The site on this target, a DUF6287 domain-containing protein from Streptococcus canis, poses a mixed chemical problem. Its strands and loops place aliphatic and aromatic side chains among serines, glycines and a few charges, so a binder has to cover greasy patches while also satisfying the polar groups it takes out of water.

The target sequence, which may be one domain of the protein, is: MDLESIKQGNFSSISGTWRRARDGSTLVFDNQGLTDQSLELSISIVDGNVIGSLKQNDSMTGGSIVVFLPAGVSHPYATNEAPDKSDQTKERIWSGNGIAYDDSDFYYKVGN

The starting binder is a nanobody (VHH): EVQLVESGGGLVQAGGSLRLSCVASGITSISEFMAWYRQPPGNERDWVATIIRDRLNYADSVKGRFTVSRDNAKNTLYLQMNSLEPEDTATYYCWDFGRKIWGQGTLVTVSS

The predicted pose of the binder on its target:
Amino acid sequence: MDLESIKQGNFSSISGTWRRARDGSTLVFDNQGLTDQSLELSISIVDGNVIGSLKQNDSMTGGSIVVFLPAGVSHPYATNEAPDKSDQTKERIWSGNGIAYDDSDFYYKVGN
Amino acid sequence: EVQLVESGGGLVQAGGSLRLSCVASGITSISEFMAWYRQPPGNERDWVATIIRDRLNYADSVKGRFTVSRDNAKNTLYLQMNSLEPEDTATYYCWDFGRKIWGQGTLVTVSS
Repeated sequence: MDLESIKQGNFSSISGTWRRARDGSTLVFDNQGLTDQSLELSISIVDGNVIGSLKQNDSMTGGSIVVFLPAGVSHPYATNEAPDKSDQTKERIWSGNGIAYDDSDFYYKVGN
Repeated sequence: EVQLVESGGGLVQAGGSLRLSCVASGITSISEFMAWYRQPPGNERDWVATIIRDRLNYADSVKGRFTVSRDNAKNTLYLQMNSLEPEDTATYYCWDFGRKIWGQGTLVTVSS
């Protein structure tokens, strides 16, 4: 996972399918971003972190925050009260709007 | 010491409007990654809205009725609440993701 390339709009380092256990949902990336054209992903750099906003294209509602996490990197917004409970030895993508970081909320790459 | 102080809560009739303010003290600017949460009586805190720099996400339940904005000159985050419903009755909190701090909350009561 190459955060510098992602900042510049190149998603090649995360190409493939990512699955979250909570609901079995997937994110599929190619080099240009999400392949599902009904989704809109917008990237921001906040305090040195790569933060995304993910929405349905035709929706004024919902959406979620996306955080791209290299292996060995903890969720930057985790706290002692709400720690990052994911497998931090792996690359993960977190998505949600809450302040809890349970392993089932993280996307892991499928087929690796 | 950094503190968040919410204000603007009160009693309002259904269909009414309120504007909540979240003022940060002890710093020169609020964080770029902020959110509003609310806690209905006897329930857990629910997500309301998120702002990341200039990107906005809203819960489905407040879509089209609530608007988040910020005024960097006043170090203030706002929540404009229109077309209020009894289900909007809650204590409203601002959350600073970067600093990992909550405000004290401001009570909104919507009467039928």

All structures and outcomes here are computed predictions, with nothing measured at the bench. Residues are numbered sequentially along each chain, not by an antibody scheme. Each round mutates the parent sequence, meaning the best design so far, and is judged against it.

Round 1 makes Ile52→Leu in CDR2, a predicted gain. Isoleucine rests against the target's Ile65, while leucine also reaches its Val46 and Ile51. Moving the branch one carbon outward probably suits this hydrophobic strand surface. Nearby hydrogen bonds rearrange too: binder Tyr37 switches from the backbone of target Asn97 to that of Ile99, and binder Thr50 picks up the Asn97 backbone. Leu52 is carried forward.

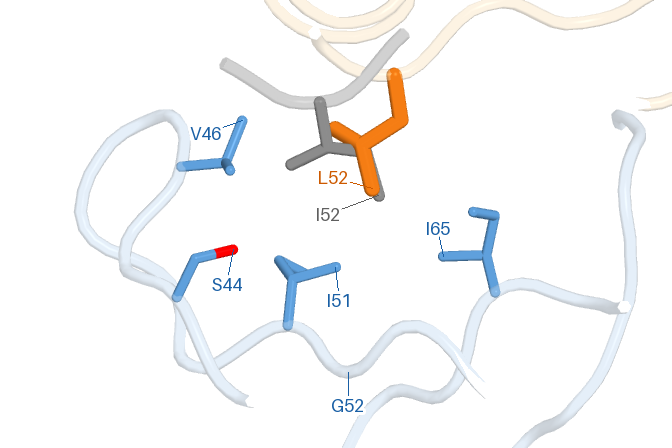
Ile52→Leu, with the old side chain in gray, the new one in orange, and target residues including Val46, Ile51 and Ile65 in blue. These views use one predicted model apiece and draw its polar contacts as dashes; the discussion ignores those that don't recur across predictions.

Round 2 tries Leu52→Val + Gly98→Leu, and computed binding goes down sharply. Valine keeps target Ile65 but loses Val46 and Ile51. The new leucine in CDR3 does reach Val46, though neighboring binder Phe97 loses its packing against target Gly98 and Ile99. Either mutation could be responsible, and neither is kept.

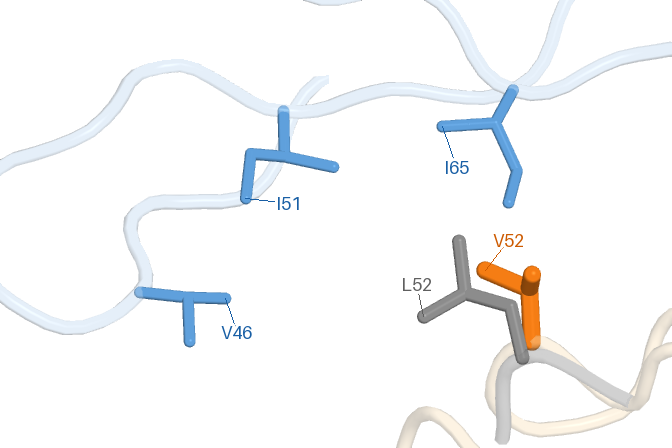
Leu52→Val beside target Val46, Ile51 and Ile65.

In round 3, Glu32→Asp in CDR1 is predicted to be helpful. Glutamate has no consistent partner, and the shorter aspartate only grazes target Val46. Elsewhere, a backbone hydrogen bond forms between binder Tyr58 and target Thr61, while binder Tyr37 loses its packing on target Ile99. These contacts do not clearly explain the gain. Asp32 joins the parent sequence.

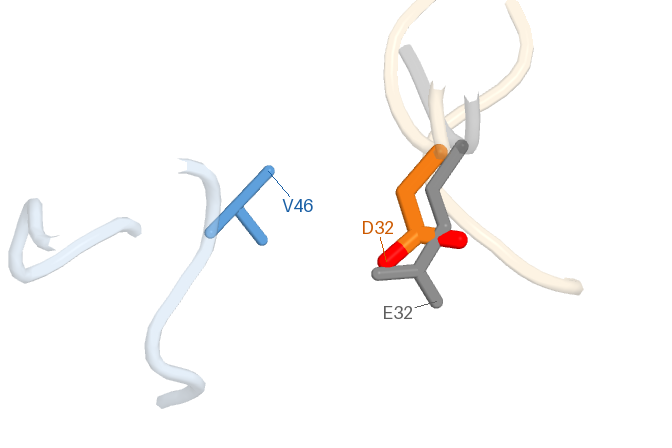
Glu32→Asp near target Val46.

Round 4, Trp95→Val in CDR3, gives a large predicted loss. Tryptophan lies against Thr79 and Ile99 in the target's loops, and with valine the nanobody cannot be placed on the target with confidence. A small branched side chain presumably cannot span the space that the indole ring covers.

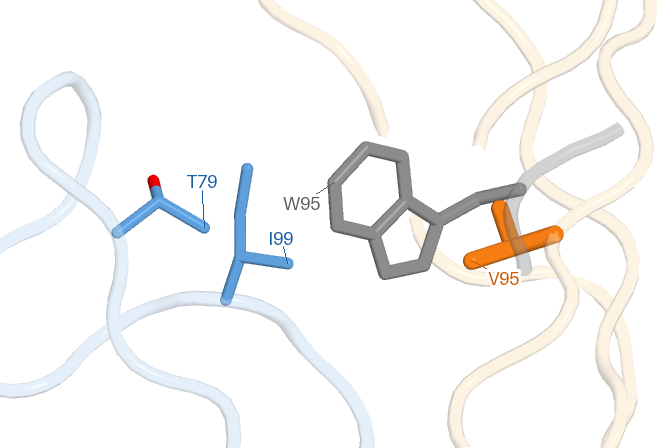
Trp95→Val with target Thr79 and Ile99.

With Arg53→Glu in round 5, computed binding goes down. This CDR2 arginine hydrogen bonds to the backbone of target Ile45. Glutamate instead bonds to target Ser44 and leans on Val46, and the backbone link from binder Tyr58 to target Thr61 disappears. A carboxylate cannot donate hydrogen bonds as arginine does, and its new contacts apparently fail to compensate.

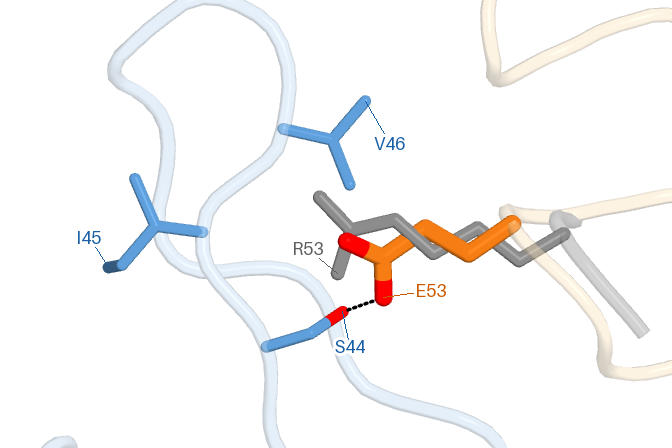
Arg53→Glu alongside target Ser44, Ile45 and Val46.

Round 6 combines Arg53→Ile + Phe97→Ala and is predicted to be very harmful. Isoleucine loses the bond to target Ile45 and merely brushes that strand. In CDR3, phenylalanine covers the target's Tyr77, Gly98 and Ile99, whereas alanine retains only Tyr77. Since a polar contact and hydrophobic packing vanish together, the loss cannot be assigned to either one.

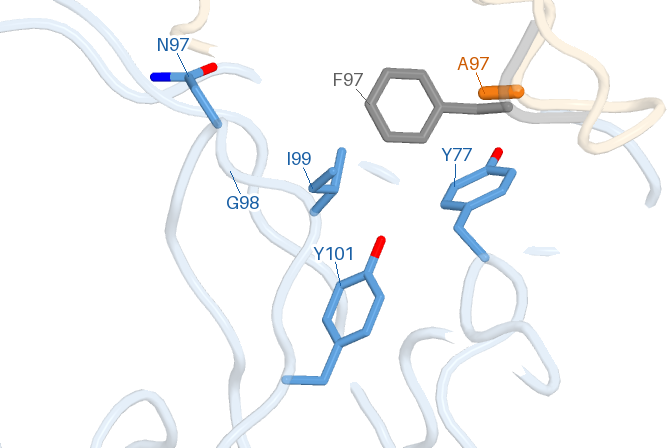
Phe97→Ala among target residues including Tyr77, Gly98 and Ile99.

Round 7 brings Trp95→Met + Lys100→Val, and the predicted loss is large. In the parent sequence, Lys100 of CDR3 hydrogen bonds to the backbone of target Pro76 and Ala78 and lies along Tyr77 and Thr79, while binder Trp95 spans target Thr79 and Ile99. The double mutant has no reliable placement, so there are no new contacts to interpret and the two effects cannot be separated.

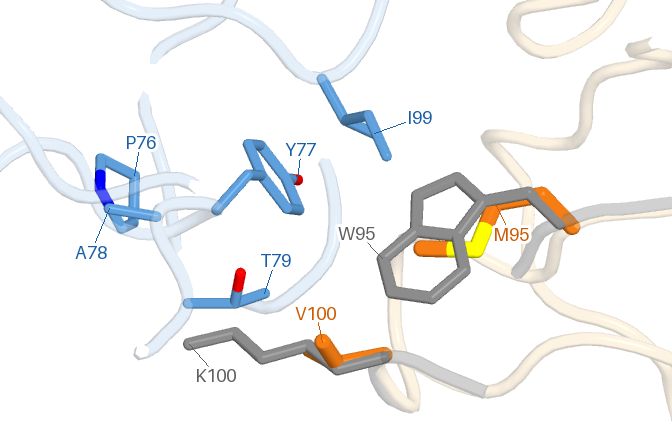
Trp95→Met + Lys100→Val laid onto the parent's pose, with target Pro76, Tyr77, Ala78, Thr79 and Ile99.

Trp95→Tyr, in round 8, is predicted to be harmful. Tyrosine still meets target Ile99 but no longer Thr79, and binder Thr50 and Asn57 lose contacts with target Asn97. The penalty is milder than with valine, which suggests that a smaller aromatic ring does part of tryptophan's job.

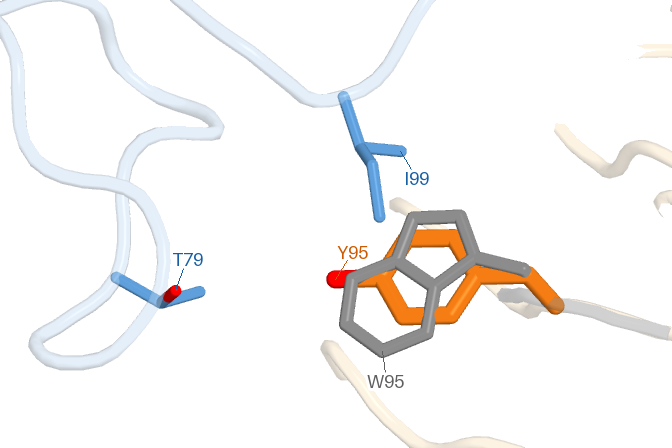
Trp95→Tyr next to target Thr79 and Ile99.

Round 9 makes Lys100→Val alone, and computed binding drops steeply. Valine touches target Thr79 but gives up Tyr77 and the backbone bonds to Pro76 and Ala78. Binder Trp95 also loses Thr79. Lysine seems suited to this loop because its long hydrocarbon stem can pack while its amine reaches backbone carbonyls.

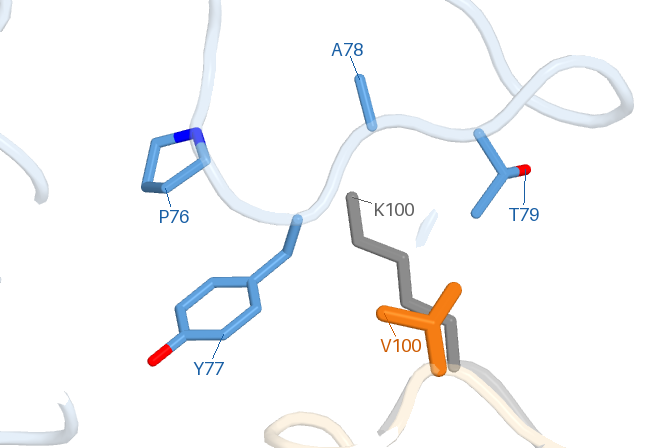
Lys100→Val with target Pro76, Tyr77, Ala78 and Thr79.

In round 10, Arg53→Tyr produces a large predicted loss. Tyrosine preserves a hydrogen bond to the backbone of target Ile45 and adds packing on Ser44 and Val46, so its own contacts do not explain the result. The cost may be indirect, since binder Thr50 and Asn57 both lose their hydrogen bonds to target Asn97.

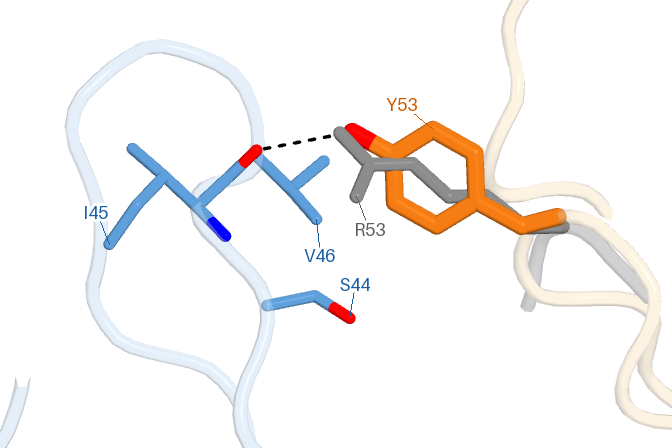
Arg53→Tyr beside target Ser44, Ile45 and Val46.

Round 11 restores a starting residue with Leu52→Ile, and computed binding falls a long way. Leucine contacts target Val46 and Ile65 in this parent, and isoleucine only Ile65. Binder Tyr58 and Phe97 also lose contacts, with target Thr61 and Gly98 respectively. The two side chains are isomers, so shape is the likely difference, as in round 1.

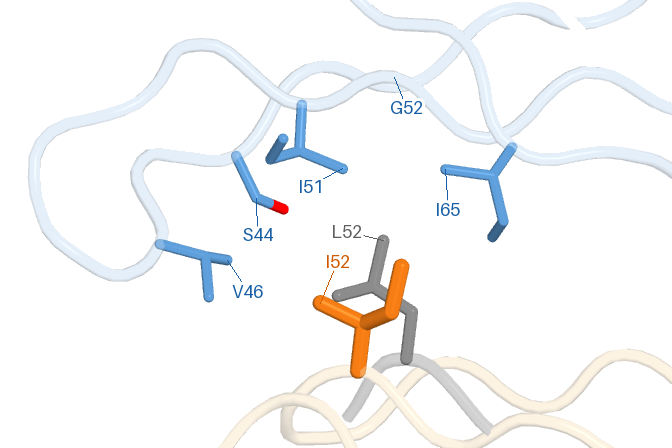
Leu52→Ile with target residues including Val46, Ile51 and Ile65.

Phe97→Leu in round 12 is predicted to be strongly harmful. The ring sits against target Tyr77, Gly98 and Ile99, and with leucine in its place the binding geometry becomes uncertain. Hydrophobic character alone appears insufficient here, perhaps because this surface favors a broad, flat partner.

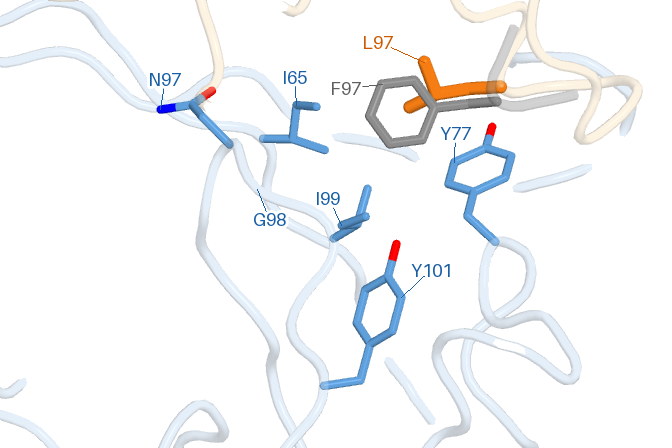
Phe97→Leu amid target residues including Ile65, Tyr77, Gly98 and Ile99.

Round 13 pairs Leu56→Ile + Gly98→Ser, and computed binding goes up. Binder Gly98 only skims target Asp47 and Tyr77, whereas serine hydrogen bonds to Asp47, a natural pairing of hydroxyl and carboxylate. In CDR2, Leu56 lightly touches target Met60, Thr61 and Gly62, and isoleucine makes no lasting contact. Binder Tyr37 also regains its packing on target Ile99. The serine bond is a plausible explanation, but neither mutation is tested alone. Both enter the parent sequence.

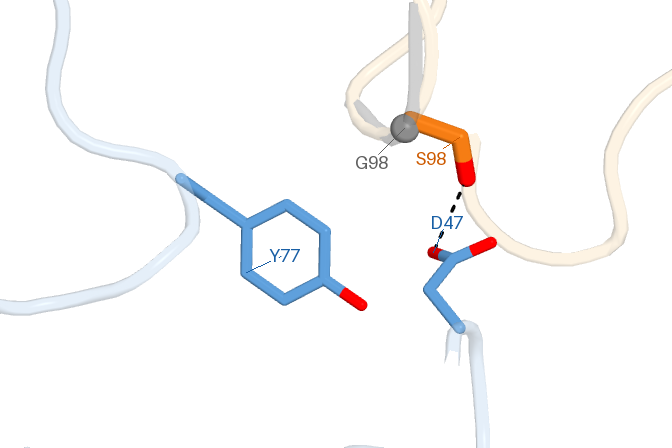
Gly98→Ser near target Asp47 and Tyr77.

Round 14, Lys100→Met, is a large predicted loss. Methionine is long and unbranched like lysine and keeps target Tyr77, but it loses Thr79 and the backbone bonds to Pro76 and Ala78. Binder Trp95 again loses Thr79. Together with the valine result, this suggests that the charged amine matters and that length cannot replace it.

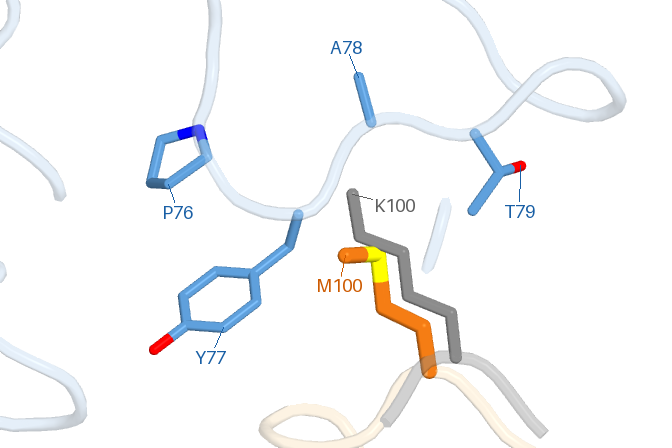
Lys100→Met alongside target Pro76, Tyr77, Ala78 and Thr79.

In round 15, Asn57→Asp in CDR2 sends computed binding down sharply. Asparagine nestles against target Gly63 and Asn97 and hydrogen bonds to the latter, while aspartate keeps only the packing on Asn97. The two are nearly the same shape, so the likely cause is the missing amide donor, the cost of partly burying a charge, or both.

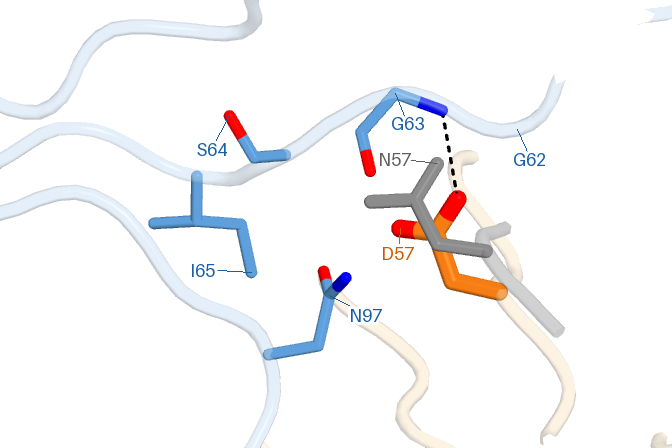
Asn57→Asp with target residues including Gly63 and Asn97.

Leu52→Thr in round 16 is predicted to be very harmful. Threonine loses target Val46 and makes only glancing contact with Ile65. Like valine and isoleucine, it branches close to the backbone, and it also brings a hydroxyl to a greasy patch. All three seem to lack leucine's reach toward Val46.

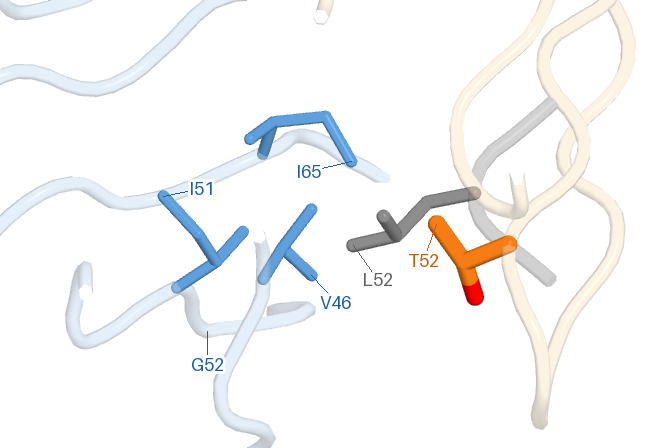
Leu52→Thr beside target Val46, Ile51, Gly52 and Ile65.

Round 17 makes Phe97→Met, with a large predicted loss. Methionine holds on to target Tyr77 and Ile99 and loses only the target's Gly98. That is a small change for so large an effect, but it fits the idea from leucine that a rigid aromatic face is what suits this spot.

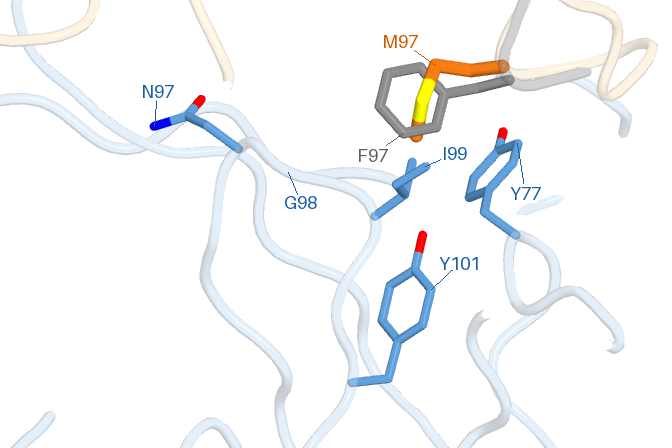
Phe97→Met among target residues including Tyr77, Gly98 and Ile99.

The best design overall comes from round 13. It carries Glu32→Asp + Ile52→Leu + Leu56→Ile + Gly98→Ser, shows a large predicted gain over the start, and has a confidently modelled interface.

Its sequence is: EVQLVESGGGLVQAGGSLRLSCVASGITSISDFMAWYRQPPGNERDWVATILRDRINYADSVKGRFTVSRDNAKNTLYLQMNSLEPEDTATYYCWDFSRKIWGQGTLVTVSS

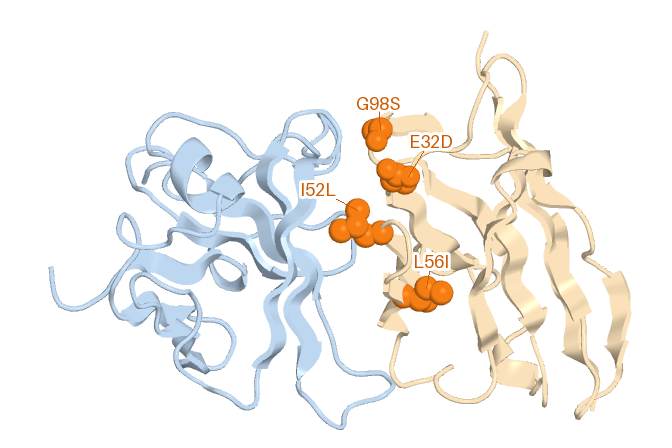
The final complex, with the target in pale blue, the binder in pale orange, and side chains that differ from the start as orange spheres.

For this target, the predictions favor a CDR3 that lays large aromatic side chains on the loops: Trp95 against target Thr79 and Ile99, and Phe97 against target Tyr77, Gly98 and Ile99. Beside them they favor binder Lys100, with its amine reaching the backbone of target Pro76 and Ala78. A serine at binder position 98, facing target Asp47, may help, although it appears only together with Ile56. Binder Asp32 is preferred to glutamate for reasons that remain unclear.

In CDR2, the predictions favor Leu52 across target Val46 and Ile65, Arg53 at the backbone of target Ile45, and the neutral amide of Asn57 against target Asn97. Binder Phe33, Tyr37, Trp47, Thr50 and Trp102 also line the modelled interface, but their importance is untested. The changes to avoid in the binder are beta-branched residues at 52, glutamate or tyrosine at 53, an acid at 57, smaller side chains at 95, nonaromatic ones at 97, and purely hydrophobic ones at 100.